# Shaping a minibinder for a HicB-like antitoxin

The target is a protein from a viral metagenome that contains a HicB-like antitoxin domain. Its binding site is mostly helical, a hydrophobic strip bordered by acidic side chains.

The target sequence, possibly just one domain of the protein: MTYVYVVIENGDPYPAVYTSFAVAVSAAKVRHAETIIEELLEADGEPICSDLDVPENEITGKTLLYVEKGIHIEICKLPITSV

The starting binder, 94 residues long: GEELSAETLRSKFKAFIKLVKEQGLDKKDVAAFMAKLIKVVDDEKAFKKVLKDLSKDDKYKKIFEVLRKVFSADDKDLDERIRIFLAYFAFFRN

Predicted structure:
Amino acid sequence: MTYVYVVIENGDPYPAVYTSFAVAVSAAKVRHAETIIEELLEADGEPICSDLDVPENEITGKTLLYVEKGIHIEICKLPITSV
Amino acid sequence: GEELSAETLRSKFKAFIKLVKEQGLDKKDVAAFMAKLIKVVDDEKAFKKVLKDLSKDDKYKKIFEVLRKVFSADDKDLDERIRIFLAYFAFFRN
């Protein structure tokens, strides 16, 4: 069974699909890099609210990430089927 | 030159934050600077071009100089070391 990863942000899918969970996470990190970096700089070594270093949810195939200020990201593992 | 282990990169990130604070740099501008470079971090040629352009931009040149200070004493291939630092920060910081 071949799988792809779809990234859905606040109900809106990214315009690409990804070949691995790590690449899907990286796409979200790059998209929100400015927000995450600003948060890190403001936190001055303390933990930040954004949480994108989440292990893949292998039970549901749906992994939830969060970026500060209400940005909810779901990475969905979906099978590719010919039928 | 200095080996860029995860421990070394975390140390350089702390040094960068300290210098940003000491020099009173606008954190939003710093975040924008780093994010612009992260978007091209996988393309060495594009990264060098963007870094060069930003280093000449009045808004960002002080931020570049702080980053240079973090690496400059011991580093050749400064552009590549900055690229590794930003890639670590963006993808492996955990």

The binder's helix 2 lies along the target's nonpolar V30, A33, I37 and L41 and meets its acidic E34, E38 and E42. Binder helix 1 reaches target L40 and D44, while helix 5 and the tail touch target S26, V30, I37, L40 and D53.

All structures and changes in binding described here are computed predictions, unconfirmed by measurement. Each design makes substitutions in the best binder so far, called the working design.

## Helix 2 and the acidic border

Does the binder hold the target less or more avidly with K27L and K39F? Less avidly, the prediction says, so the starting sequence stays. Both substitutions sit in helix 2. K27 rests against target L41 and E42, whereas leucine keeps only E42 and has no positive charge to offer it. F39 settles onto target V30, which the old lysine only grazes, but this apparently does not compensate.

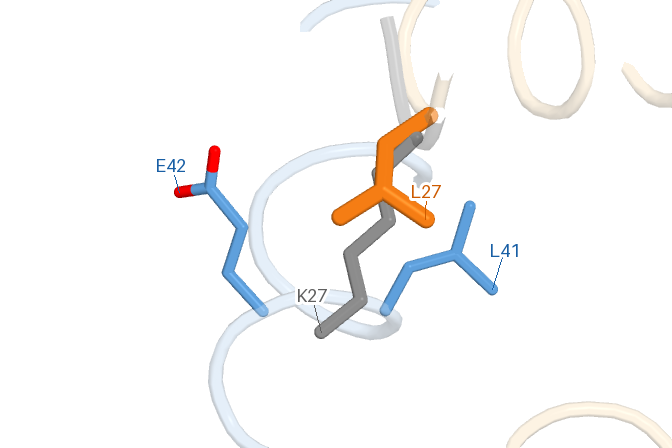
K27L beside target L41 and E42, with the old side chain in gray, the new one in orange and target residues in blue. Each close-up shows one of several predicted models, with close polar atoms joined by dashes; the text follows the consensus of the predictions, so the two can differ.

Is a design carrying A32N at least as good as the working design? Yes, it is predicted to match it, and the substitution is not kept. On helix 2, alanine and asparagine alike only brush target E34, so a short, neutral amide seems to add little here.

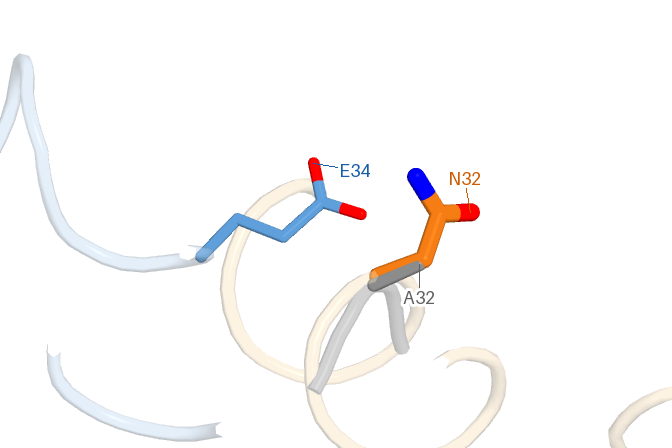
A32N shown with target E34.

Do A32R and I63V make a better or a worse binder? A better one by prediction, and it becomes the working design. Where alanine hardly reaches target E34, the long, positive arginine lies against it and forms a salt bridge. Position 63, in helix 4, has no lasting target contact before or after. That makes R32 the likelier cause, although the pair is not separated.

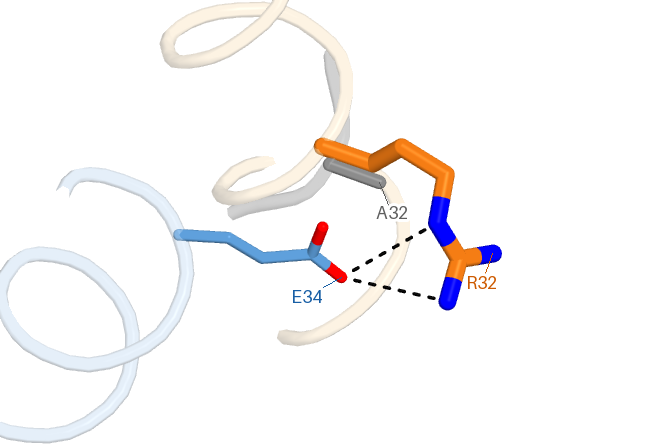
A32R shown with target E34.

## Where helices 1 and 2 meet the target

Does I17F weaken or strengthen binding? It strengthens predicted binding and joins the working design. On helix 1, isoleucine only skims target L40, L41 and D44, while phenylalanine sits firmly against both leucines. Binder F13 loses its contact with target L40, but the larger ring at 17 probably covers this hydrophobic patch well enough to outweigh that.

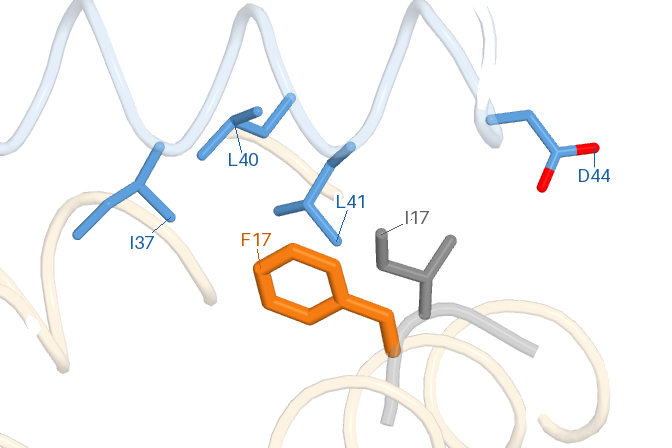
I17F among target I37, L40, L41 and D44.

With K27E and R32Q, does the binder still measure up to the working design? No, it is predicted to fall short. E27 retains contact with target L41 but puts a negative charge near target E42. Q32 still meets target E34, with a hydrogen bond in place of the salt bridge. Both changes make helix 2 less positive opposite an acidic surface, a plausible reason for the decline.

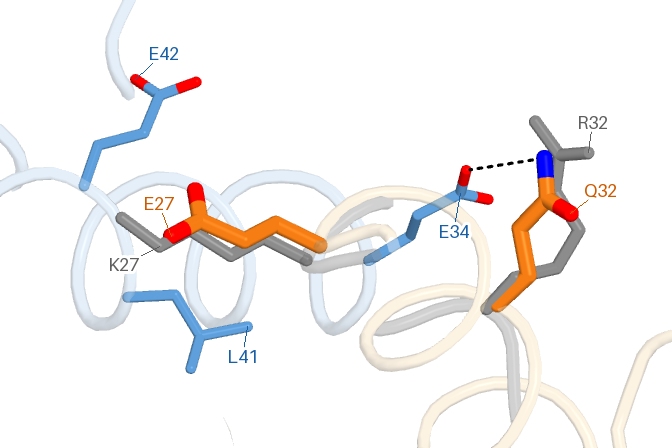
K27E and R32Q with target E34, L41 and E42.

Is the binder better or worse for taking K27W and M34I? Far worse, according to the prediction. In the working design, these helix 2 positions meet target L41 and E42 through K27, and target I37 through M34. The variant cannot be placed reliably, so its contacts are unknown. A bulky ring and a branched side chain may fit poorly where flexible chains had been.

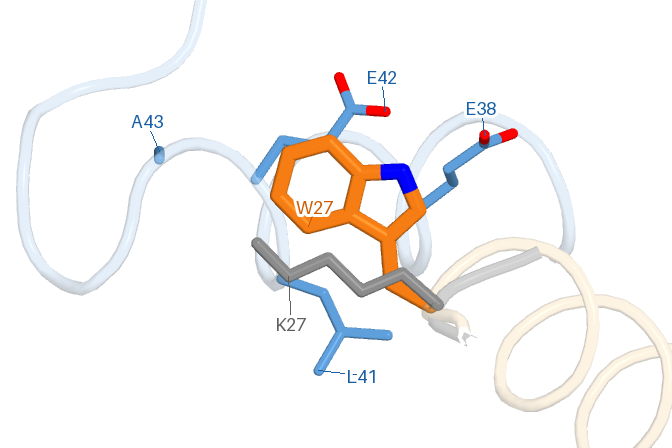
K27W, with the variant laid onto the earlier design's pose, near target E38, L41, E42 and A43.

Does the K36I variant bind less or more avidly? About equally in the model, so K36 stays. Although this position belongs to helix 2, neither side chain engages the target consistently, which probably explains why exchanging a charge for a hydrocarbon matters so little.

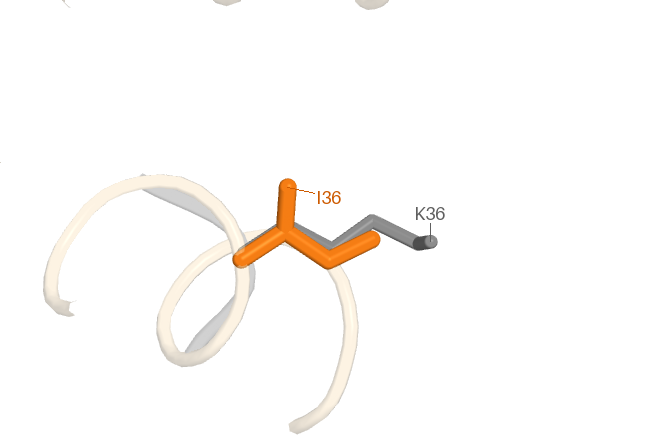
K36I, with no target residue close enough to draw.

## The central helix and its flanks

Can a design with F17R and A90Y equal the working design? Yes, it is predicted to draw level, and it is not adopted. R17 gives up target L40, keeps L41 and forms a salt bridge with D44, which binder K21 stops touching. On helix 5, Y90 replaces a marginal alanine contact by covering target K29, A33, I36 and I37 and hydrogen bonding to the K29 backbone. Meanwhile, binder I38 shifts from target V30 and A33 to I37. Gains and losses may cancel in this rearranged interface.

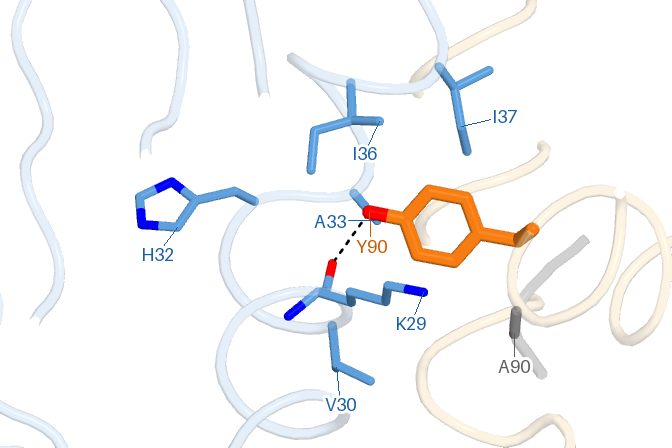
A90Y, with the old binder laid onto the new pose, beside target K29, V30, H32, A33, I36 and I37.

Do K28Y and M34V, both in helix 2, improve the binder or worsen it? They worsen predicted binding greatly. Y28 still touches target E38 and V34 still touches target I37, so the contacts alone do not explain the drop. Losing a positive charge beside a glutamate could contribute, as could valine's shorter reach and lower helix propensity.

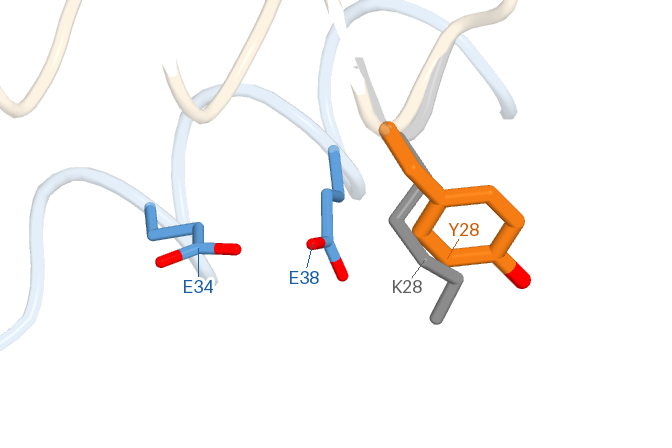
K28Y beside target E34 and E38.

Is binding looser or tighter with K27I and A31R? Much looser, the computation suggests, and no dependable arrangement of the complex emerges. In the working design, little A31 on helix 2 nestles among target E34, I37 and E38. Arginine has a suitable charge but may simply lack room. The lysine facing target E42 disappears too, so the cost cannot be assigned to either substitution alone.

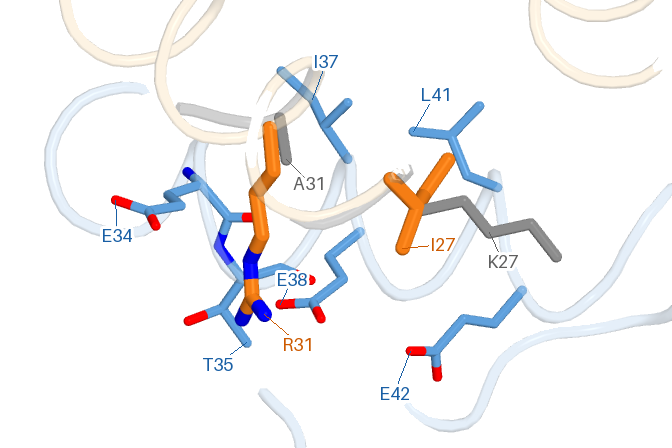
A31R and K27I, with the variant laid onto the earlier design's pose, near target E34, T35, I37, E38, L41 and E42.

Does A90N clear the bar set by the working design? No, its predicted binding falls below it. Alanine lightly touches target S26, K29 and V30, while N90 makes a backbone hydrogen bond to K29. Binder F91 moves from target S26 to I37, binder I38 loses target V30, and binder F89 loses target I36. The new bond may not repay the disturbed packing.

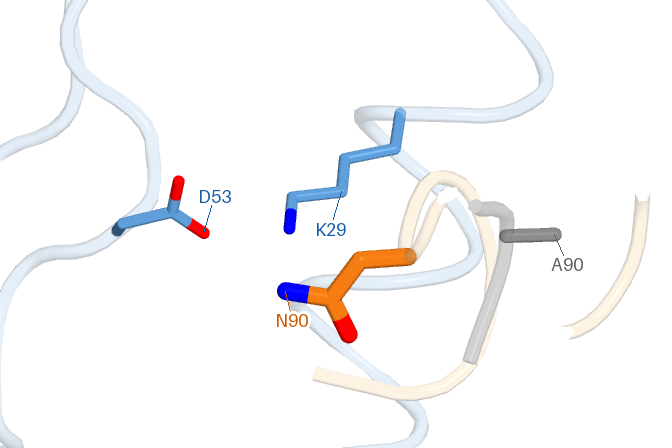
A90N, with the old binder laid onto the new pose, near target K29 and D53.

Do K28R and I38R yield a better or a worse binder? A far worse one in the prediction, with no trustworthy placement on the target. Both lie in helix 2. K28R preserves the charge next to target E38, whereas I38R puts a long, charged group where isoleucine covers target V30 and A33. That mismatch is the more likely culprit, though it is not tested alone.

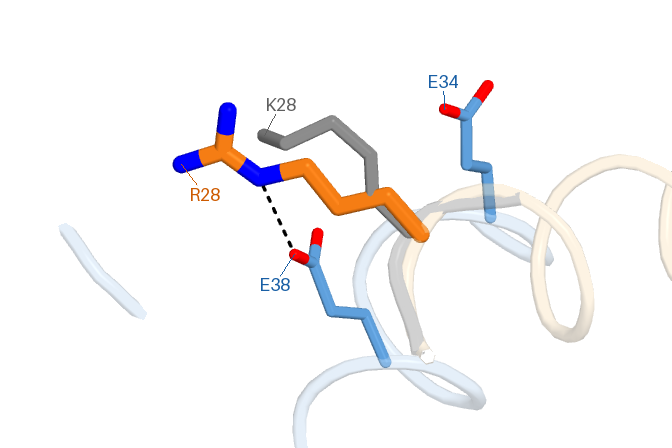
K28R beside target E34 and E38.

## Along the hydrophobic strip

Does a binder with V30T and K48D attach less or more avidly? More avidly, as modelled, and both substitutions enter the working design. Threonine resembles valine in shape and keeps the helix 2 contact with target L41. Position 48, in helix 3, has no persistent target contact as either residue. The contacts therefore leave this gain unexplained.

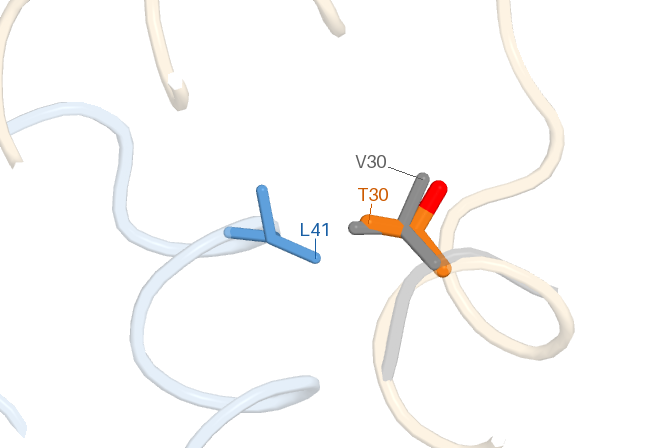
The binder's V30T next to target L41.

Does the design hold its ground with F17V and I38V? No, it is expected to bind less well. V38 still covers target V30 and A33, but V17 loses target L40 and scarcely reaches L41. Along helix 1, F13 regains target L40, while V20 and K21 stop resting on target L41 and D44, respectively. This thinner coverage fits the idea that position 17 benefits from a large side chain.

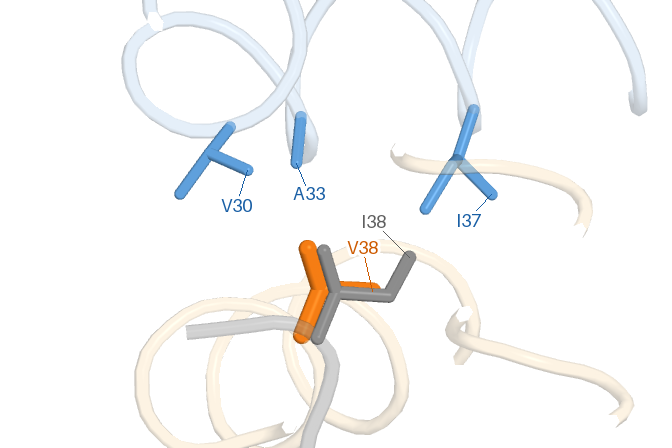
I38V with target V30, A33 and I37.

## Helix 5, the loops and the center of the site

Do F85L and A90I, both in helix 5, help or harm the binder? Neither: predicted binding is comparable, and the working design stands. Position 85 stays out of the interface. I90 lies against target S26, K29 and V30, and binder R93 gains a salt bridge with target D53. Perhaps offsetting this, the working design's backbone hydrogen bonds from A90 to target S26 and from F92 to target K29 are lost.

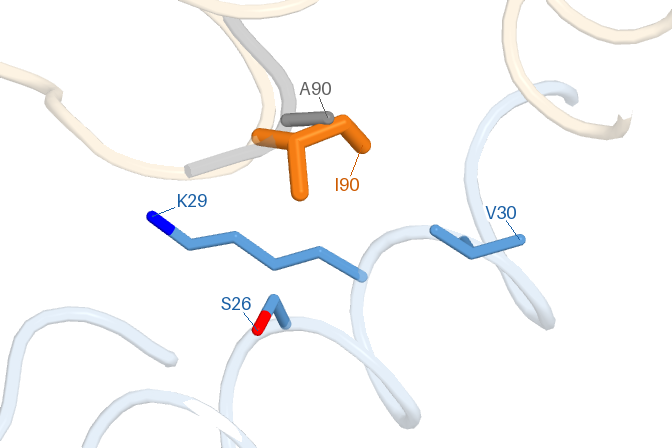
A90I beside target S26, K29 and V30.

Is binding weaker or stronger with E2A and F89L? Weaker, the model indicates. Position 2, in the opening loop, makes no regular contact either way. F89 on helix 5, however, spans target A33, I36 and I37, and leucine holds on to none of them. Losing the ring's reach across this nonpolar patch is the probable cause.

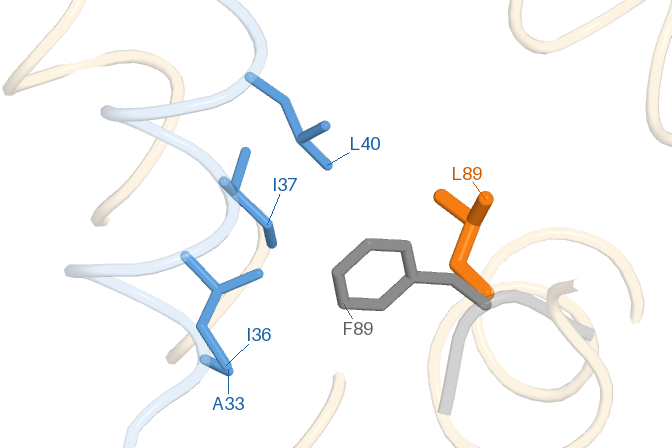
F89L with target A33, I36, I37 and L40.

Is A90I on its own at least as good as the working design? Yes, the two are predicted to be about even, so alanine remains. Isoleucine now contacts target K29 and A33, trading the backbone hydrogen bond to S26 for one to K29. Binder F92 again loses its bond to target K29, suggesting another exchange with no net benefit.

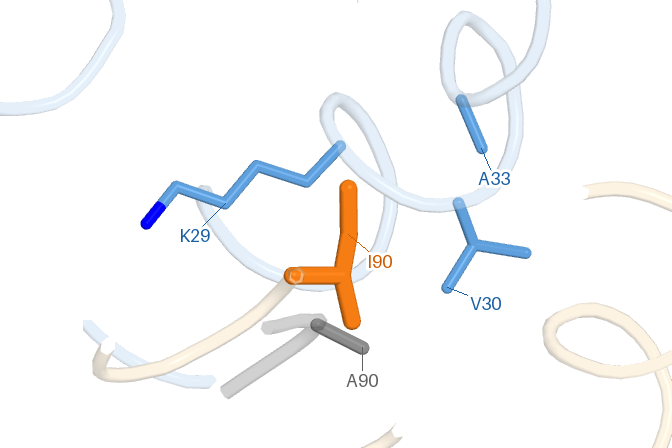
A90I beside target K29, V30 and A33.

Does V41I turn this into a better or a worse binder? A worse one, by computation. Neither side chain at this loop position makes steady contact with the target, yet binder R93 no longer rests against target D53. The extra carbon might shift the binder's own packing, but the contacts offer no direct explanation.

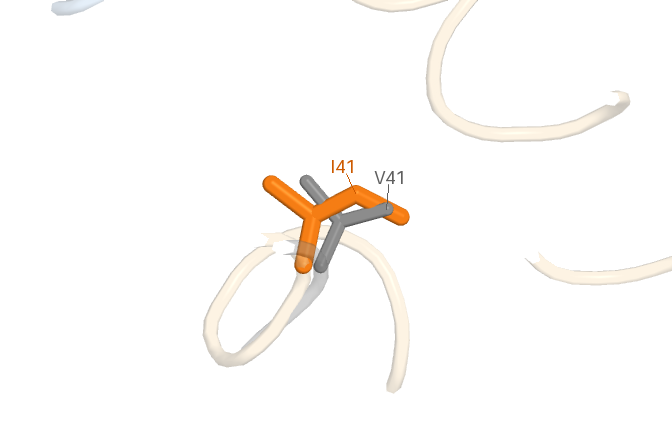
V41I, with no target residue near enough to show.

Does a design with A31L and F91L bind less or more avidly? Far less avidly in the prediction, which leaves its position on the target uncertain. F91 on helix 5 ordinarily meets target S26, and A31 on helix 2 sits close against target E34, I37 and E38. As with arginine, crowding at position 31 is plausible, though losing the ring at 91 may contribute.

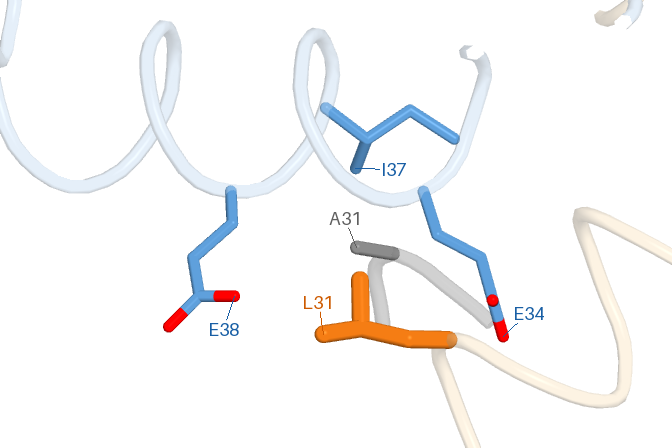
A31L, with the variant laid onto the earlier design's pose, among target E34, I37 and E38.

## The whole interface

The best design carries I17F, V30T, A32R, K48D and I63V. It is predicted to bind far better than the starting design, and its interface is modelled with confidence.

Its sequence: GEELSAETLRSKFKAFFKLVKEQGLDKKDTARFMAKLIKVVDDEKAFDKVLKDLSKDDKYKKVFEVLRKVFSADDKDLDERIRIFLAYFAFFRN

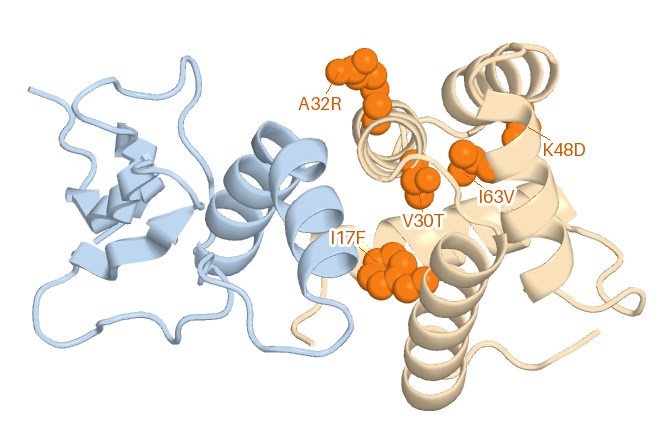
The final complex, with the target in pale blue, the binder in pale orange and side chains that differ from the start as orange spheres.

The predictions favor a binder that covers the target's hydrophobic strip with side chains of suitable size. That means aromatic rings at binder position 17, over target L40 and L41, and at 89, over target A33, I36 and I37. Between them, helix 2 supplies small A31 and A35, flexible M34 and nonpolar I38.

Around that strip, they favor positive charge: binder K21 by target D44, K27 by target E42, K28 by target E34 and E38, and R32 by target E34. Binder residues 90 to 93 add packing and hydrogen bonds at target S26, K29 and D53, with no predicted advantage from enlarging A90.

The changes to avoid appear to be bulk at binder position 31, branched replacements for M34, charge at 38, smaller aliphatic residues at 17 or 89, and loss of positive charge along the acidic border. Most of those warnings rest on paired substitutions, so individual blame remains an inference, whereas A90N and V41I each weaken predicted binding on their own.